# Designing a minibinder for the helical face of Alba

A lone phenylalanine supplies the only aromatic ring in this binding site on Alba, an archaeal DNA/RNA-binding protein. Around it lies a mostly helical surface of hydrophobic and polar side chains.

Target sequence: MTKETTENKTSKKSKTNENTIYVGNKPSMSYVLAVVTQFQSTGSDEVVIKARGRSISRAVDTAEIVRNRFIKDAEIKDIKIGTESITNEEGRSSNVSSIEIYLLIKKKSK

Starting 84-residue minibinder: QYYSAFYQAKLYDDGEYLSLLEMKDMVILQVVKPNGEVIVVLKLKKIDGRWVEVYTEELEKVPEKYKKLSNLFSKGMLDYFNNQ

Backbone model:
Amino acid sequence: MTKETTENKTSKKSKTNENTIYVGNKPSMSYVLAVVTQFQSTGSDEVVIKARGRSISRAVDTAEIVRNRFIKDAEIKDIKIGTESITNEEGRSSNVSSIEIYLLIKKKSK
Amino acid sequence: QYYSAFYQAKLYDDGEYLSLLEMKDMVILQVVKPNGEVIVVLKLKKIDGRWVEVYTEELEKVPEKYKKLSNLFSKGMLDYFNNQ
């Protein structure tokens, strides 16, 4: 298994979501694992943690565990809350609360 | 007395996954390769109410490319589990 760097990067893959972790119903450590791995494997200095509805509390837990226990020079750059319209596969829409947490690594001298 | 949780995150190399196994007295972090090979990169054990890192011969053979990740997770998980 190898990465397909030459042709996969030209696909319709969206650039806006490559550093985004969507938090759902898994235990918080699963999302902590994903966030830390995203920082380490890609070298990114920013990760966005997104969640809706009941998963919002878990997204906050995830961000706090990451910055307080795993990557202590990470900081919360921004938090955005809002309302999103979610359309199910049956075509019905509903409004849910949402959160976006922007987690930024600051390089420290030591 | 057996409790197991399984968490997975995609690792950047070659379809590998980082997998966390949580049991009552032990946490195991491992890399799972596409061919099914498993490399244990971190073990924590709960001894007398405190989580500590366990060192074994298999952990001495952890490839260098996972050492930084293993160390980061060791520090973070010990801090997390011991301050709950």
């Amino acid at each position: 298994m190898t990465k397909e760097t030459t042709e996969n990067k030209t696909s319709k893959k969206s650039k806006t979501n490559e550093n985004t972790i969507y938090v759902g119903n898994k235990p918080s450590m699963s999302y902590v694992l994903a966030v830390v791995t995203q920082f380490q494997s890609t070298g990114s200095d920013e990760v966005v943690i997104k969640a809706r509805g009941r998963s919002i509390s878990r997204a906050v837990d995830t961000a706090e565990i990451v910055r307080n226990r795993f990557i202590k020079d990470a900081e919360i750059k921004d938090i955005k809350i809002g309302t999103e319209s979610i359309t199910n596969e049956e075509g019905r829409s509903s409004n849910v609360s949402s959160i976006e947490i922007y987690l930024l690594i600051k390089k420290k001298s030591k | 007395q057996y409790y197991s949780a399984f968490y997975q995150a995609k690792l950047y190399d070659d379809g590998e996954y980082l997998s966390l196994l949580e049991m009552k007295d032990m946490v195991i972090l491992q890399v799972v390769k596409p061919n099914g090979e498993v490399i244990v990169v971190l073990k924590l054990k709960k001894i007398d109410g405190r989580w500590v890192e366990v060192y074994t011969e298999e952990l001495e053979k952890v490839p260098e490319k996972y050492k930084k990740l293993s160390n980061l997770f060791s520090k973070g998980m010990l801090d997390y589990f011991n301050n709950q």

Every structure and binding effect here is computed, not measured. A script picks the edits, applying each set to the best design so far.

## 1. Lys10Glu, Leu18Val, Gly76Leu

On the binder's strands, Lys10 grazes target Thr37 and Leu18 rests on target Leu33. Helical Gly76 brushes Alba's Arg69 and Phe70. Better, worse or tie?

Prediction: Far worse.

No reliable pose emerges. Leucine may not fit where glycine sat, but any of the edits could be responsible.

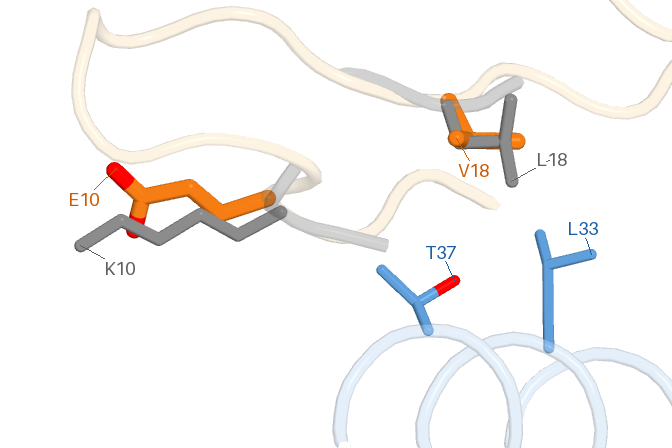
Lys10Glu and Leu18Val overlaid on the earlier pose, with old side chains gray, new ones orange, and target Leu33 and Thr37 blue. These views use one predicted model apiece and draw its polar contacts as dashes; some don't hold up in repeat predictions, and the text doesn't count them.

## 2. Asp14Leu

Asp14 sits in a binder loop with no lasting target contact. Is this variant an improvement?

Prediction: Yes, an improvement, and the edit is kept.

Leucine makes no lasting contact either. A negative charge disappears, but the contacts don't explain the gain.

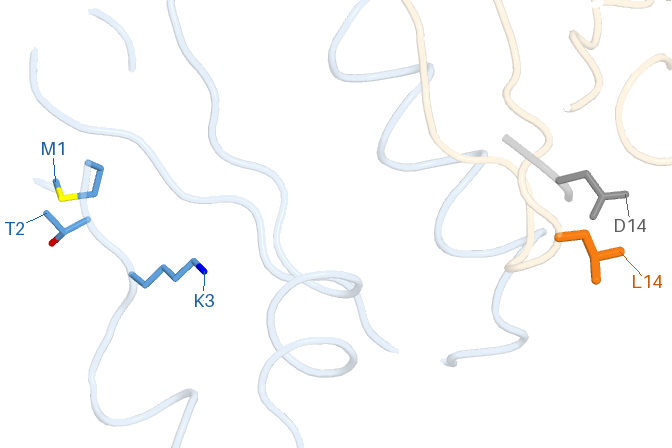
Asp14Leu with target Met1, Thr2 and Lys3.

## 3. Tyr7Phe, Lys10Tyr, Phe73Arg

On the binder's first strand, Tyr7 meets target Pro27 and Ser30, while Lys10 skims target Glu18, Thr37 and Ser41. Helical Phe73 covers Alba's Leu33, Val36 and Phe70. Good idea or bad?

Prediction: Bad idea; expected binding drops sharply.

The variant finds no convincing pose. Placing charged arginine against a hydrophobic patch is a likely cause, though it isn't tested alone.

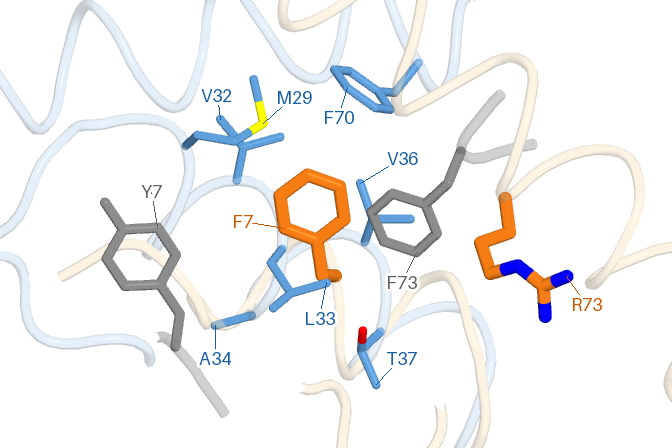
Phe73Arg and Tyr7Phe overlaid on the earlier pose, with target Met29, Leu33, Val36 and Phe70.

## 4. Tyr12Lys, Lys43Arg, Leu72Val

The binder's loop residue Tyr12 touches target Ser41, and helical Leu72 meets target Val36 and Gln40. Lys43, on the fourth strand, has no steady partner. Better, worse or tie?

Prediction: Better. All three edits carry forward.

Lys12 still meets Ser41, Arg43 stays unengaged, and Val72 keeps only Gln40. A compact side chain may suit this polar edge, but the credit can't be divided.

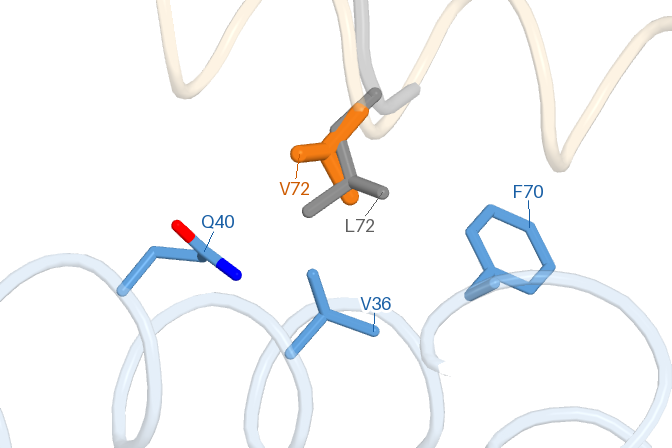
Leu72Val with target Val36, Gln40 and Phe70.

## 5. Trp51Phe, Glu57Pro, Val62Ala

Trp51 lies on the binder's fifth strand, the others in loops. None steadily touches Alba. Does this improve on the best design so far?

Prediction: Yes, and these edits are kept too.

The new residues also lack target contacts. Elsewhere, binder Phe73 gains target Thr37 and binder Tyr80 gains target Phe70, while binder Ala9 and Leu69 ease off target Thr37 and Gln40, respectively. The benefit may come indirectly, from how the binder settles.

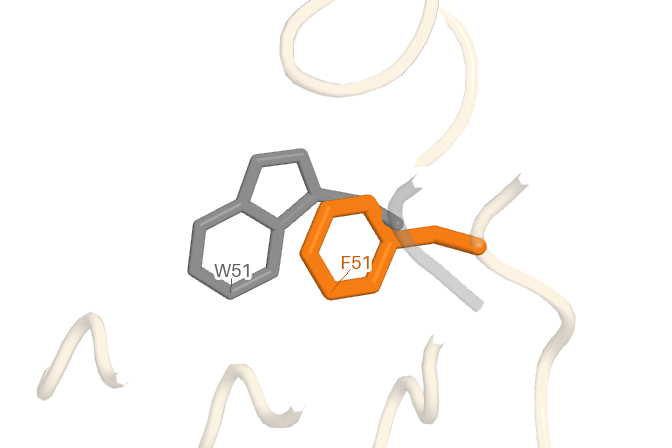
Trp51Phe, with no target residue near enough to draw.

## 6. Ser19Met, Leu21Ile, Lys68Arg

Ser19 and Leu21, on the binder's second strand, lack steady target contacts; helical Lys68 grazes target Gln40. Good idea or bad?

Prediction: Neither, really. Modelled binding holds about steady, and the edits are dropped.

Arg68 keeps both the charge and the glancing contact, which may explain the tie. Binder Leu20 picks up target Leu33 without evident benefit.

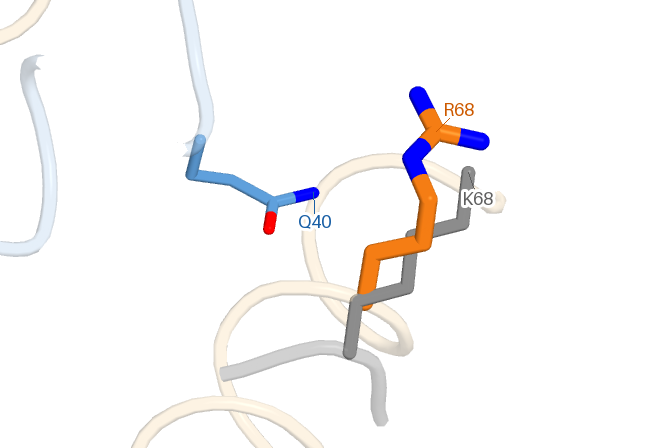
Lys68Arg with target Gln40.

## 7. Tyr7Trp, Ala9Leu, Val72Met

Binder Tyr7 now lies against target Pro27 and Met29, Ala9 against target Leu33 and Ala34, and Val72 against target Gln40. Better, worse or tie?

Prediction: Much worse.

Trp7 moves to target Ser30 and Leu33, Leu9 keeps alanine's partners, and Met72 adds target Val36. Binder Phe73 loses target Thr37, suggesting that the extra bulk disturbs a close fit.

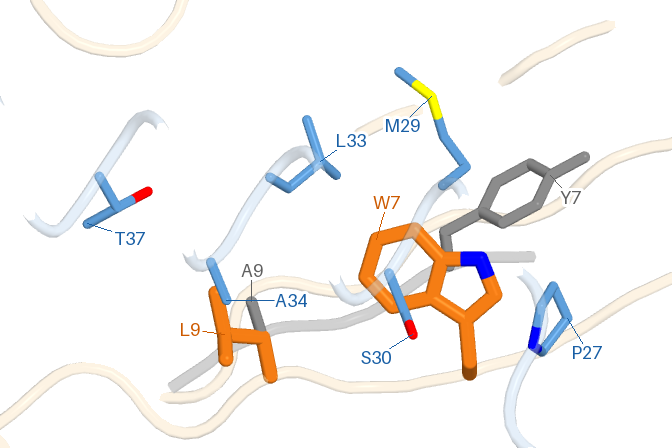
Tyr7Trp and Ala9Leu with target Pro27, Met29, Ser30, Leu33 and Ala34.

## 8. Leu11His, Leu18Val, Asn83Phe

In the binder's loops, Leu11 leans on target Thr37 and Asn83 brushes target Arg69. Leu18 meets target Leu33. Is this an improvement?

Prediction: No, a step backward.

His11 hydrogen-bonds to target Ser41, Val18 switches to Thr37, and Phe83 still only brushes Arg69. The new bond may not repay the lost leucine packing.

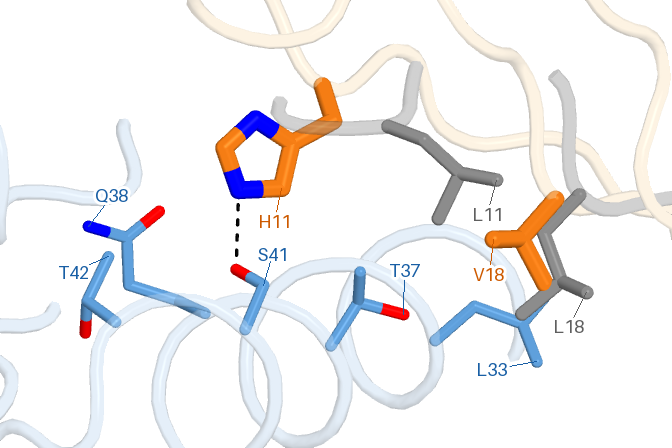
Leu11His and Leu18Val with target Leu33, Thr37 and Ser41.

## 9. Tyr7Asp, Ala9Leu, Leu20Ser

Binder Tyr7 and Leu20 share target Met29, with Tyr7 also reaching target Pro27. Ala9 faces Alba's Leu33 and Ala34. Good idea or bad?

Prediction: Bad idea; computed binding falls steeply.

Asp7 forms a salt bridge with target Lys26, but Leu9 keeps only Ala34 and Ser20 disengages. Binder Phe6 joins the interface while binder Phe73 and Tyr80 lose packing. Small polar groups probably cover this hydrophobic surface poorly.

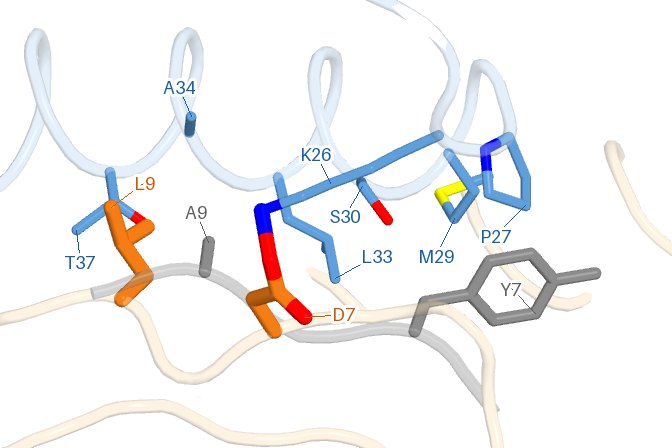
Ala9Leu and Tyr7Asp with target Lys26, Pro27, Met29 and Ala34.

## 10. Gln8Tyr, Leu11Gln, Val72Tyr

On the binder's first strand, Gln8 makes a backbone hydrogen bond to target Ser30. Leu11 and Val72 touch target Thr37 and Gln40, respectively. Better, worse or tie?

Prediction: Worse, by a wide margin.

Tyr8 trades that bond for packing against target Lys26. Gln11 and Tyr72 retain their partners, but binder Phe73 loses Thr37. Both losses could contribute.

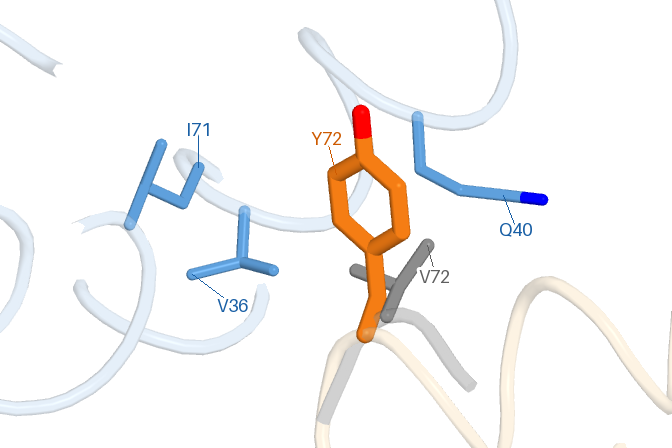
Val72Tyr with target Val36, Gln40 and Ile71.

## 11. Ala9Leu, Asp79Glu, Tyr80Phe

On the binder's helix, Asp79 forms salt bridges with target Arg69 and Lys72, and Tyr80 covers target Met29, Ile65 and Phe70. Ala9 sits against Alba's Leu33 and Ala34. Is this variant an improvement?

Prediction: No, a large step backward.

Glu79 loses Arg69, Phe80 loses Phe70, and Leu9 reaches target Thr37 as binder Leu11 and Phe73 leave it. Leucine may crowd its neighbours, and even conservative swaps can alter contact geometry.

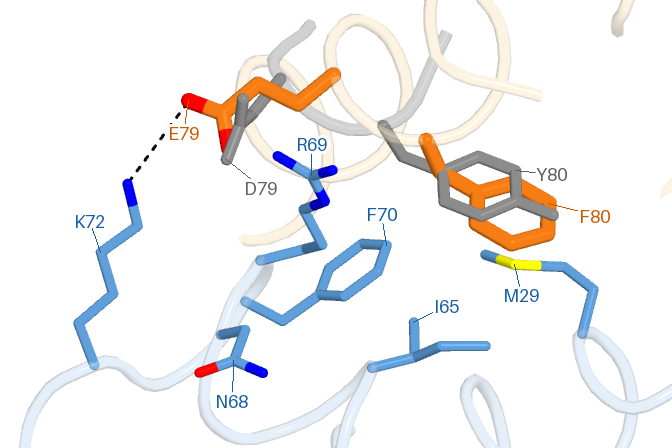
Tyr80Phe and Asp79Glu with target Met29, Ile65, Arg69, Phe70 and Lys72.

## 12. Tyr7Phe, Ala9Met, Leu69Phe

Binder Tyr7 touches target Pro27 and Met29, Ala9 meets target Leu33 and Ala34, and helical Leu69 skims target Thr37 and Gln40. Good idea or bad?

Prediction: Bad idea; expected binding is far weaker.

Phe7 shifts to target Met29, Ser30 and Leu33, Met9 keeps alanine's partners, and Phe69 grazes Thr37. Binder Phe73 and Tyr80 lose target Thr37 and Phe70, respectively. Bulk at position 9 is again a suspect.

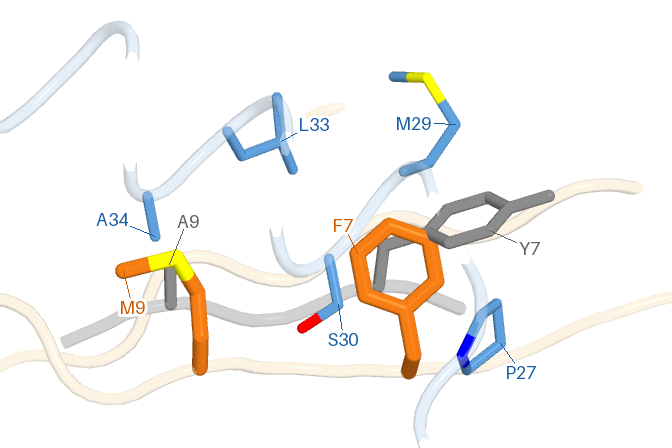
Tyr7Phe and Ala9Met with target Pro27, Met29, Leu33 and Ala34.

## 13. Gln8Tyr, Val72Tyr, Asn83Asp

Binder Gln8 hydrogen-bonds to target Ser30, Val72 meets target Gln40, and Asn83 just reaches target Arg69. Better, worse or tie?

Prediction: Worse.

Tyr8 keeps the backbone bond and adds target Lys26, Tyr72 adds target Val36, and Asp83 forms a salt bridge with Arg69. The tyrosines, shared with variant 10, may cost more than that bridge returns.

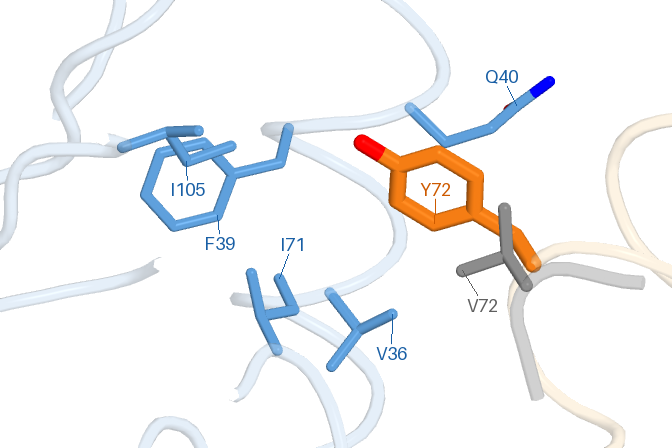
Val72Tyr with target Val36, Phe39 and Gln40.

## 14. Gln8Asn, Lys10Leu, Val72Gln

Binder Gln8 has its backbone bond to target Ser30, Lys10 grazes target Thr37, and Val72 rests on target Gln40. Is this an improvement?

Prediction: No, a major setback.

The pose shifts. Asn8 disengages, Leu10 skims target Thr37 and Ser41, and Gln72 adds target Val36. Losing the backbone bond could be either cause or consequence of the shift.

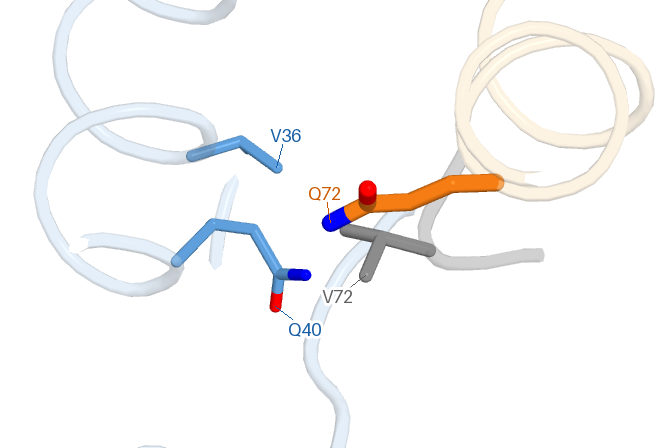
Val72Gln with target Val36 and Gln40.

## 15. Phe73Met

Binder Phe73 nestles among target Leu33, Val36, Thr37 and Phe70. Good idea or bad?

Prediction: Bad idea; modelled binding drops heavily.

Methionine keeps all those partners except Thr37. This lone edit pins the loss on position 73, where a flexible hydrophobic chain apparently cannot replace a broad, rigid ring.

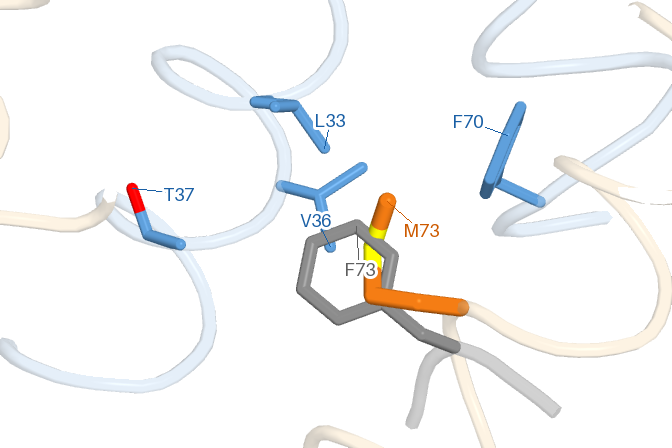
Phe73Met with target Leu33, Val36, Thr37 and Phe70.

## 16. Tyr7Val, Leu18Trp, Leu29Val

Binder Tyr7 covers target Pro27 and Met29. Leu18 presses on target Leu33, which the binder's third-strand Leu29 only brushes. Better, worse or tie?

Prediction: Far worse.

Val7 moves to Leu33, Val29 still brushes it, and Trp18 meets target Thr37. Binder Val72 and Tyr80 lose target Gln40 and Phe70, respectively, although other helix contacts form. Resizing the strand residues may unsettle the helix's fit.

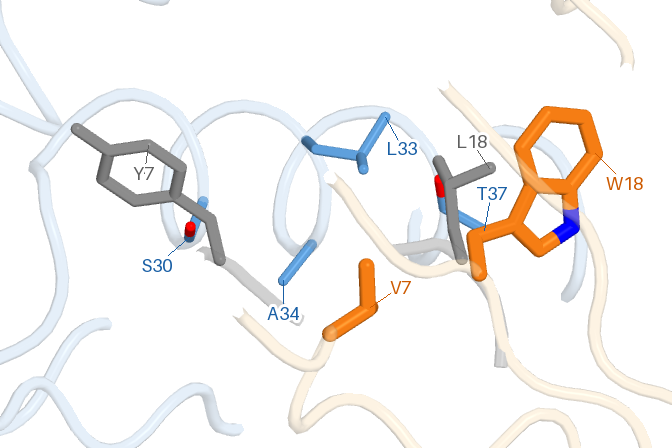
Tyr7Val and Leu18Trp with target Leu33 and Thr37, the old binder overlaid on the new pose.

## 17. Leu14Asp

This edit restores the original aspartate in a binder loop where Leu14 has no steady target contact. Is it an improvement?

Prediction: No, it's on par, so leucine stays.

Asp14 is equally unengaged, while binder Leu20 gains target Leu33. Leucine's earlier advantage may have depended on the surrounding sequence.

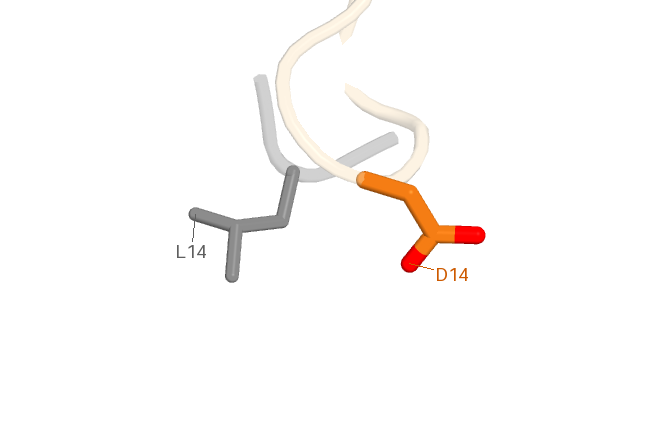
Leu14Asp, with no target residue close enough to show.

## What Alba wants from a binder

The overall best is variant 5, carrying Tyr12Lys, Asp14Leu, Lys43Arg, Trp51Phe, Glu57Pro, Val62Ala and Leu72Val. It is predicted to be far better than the start, with a confidently modelled interface.

Final sequence: QYYSAFYQAKLKDLGEYLSLLEMKDMVILQVVKPNGEVIVVLRLKKIDGRFVEVYTPELEKAPEKYKKLSNVFSKGMLDYFNNQ

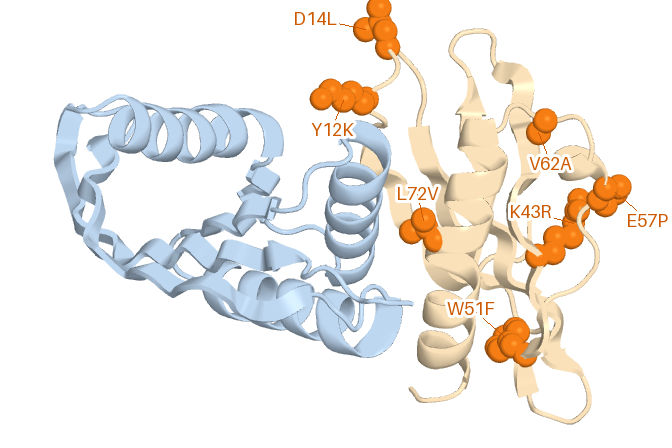
The final complex, with Alba pale blue, the binder pale orange, and side chains that differ from the start as orange spheres.

The predictions most clearly favor phenylalanine at binder position 73, set among Alba's Leu33, Val36, Thr37 and Phe70. On the same helix, the favored design places Met77 and Tyr80 against target Phe70, compact Val72 beside target Gln40, and short, acidic Asp79 by target Arg69 and Lys72.

Around the strands, where the evidence comes from combined edits, the predictions favor binder Tyr7 over target Pro27 and Met29, Gln8's backbone bond to target Ser30, and little Ala9 against target Leu33 and Ala34. Binder leucines 11, 18 and 20 supply hydrophobic cover for target Thr37, Leu33 and Met29, respectively.

They disfavor losing the ring at 73, along with combinations that enlarge positions 9 or 72 or replace Tyr7, Gln8 or Leu18. New salt bridges or hydrogen bonds at the rim do not rescue those variants, so preserving the close hydrophobic fit comes first.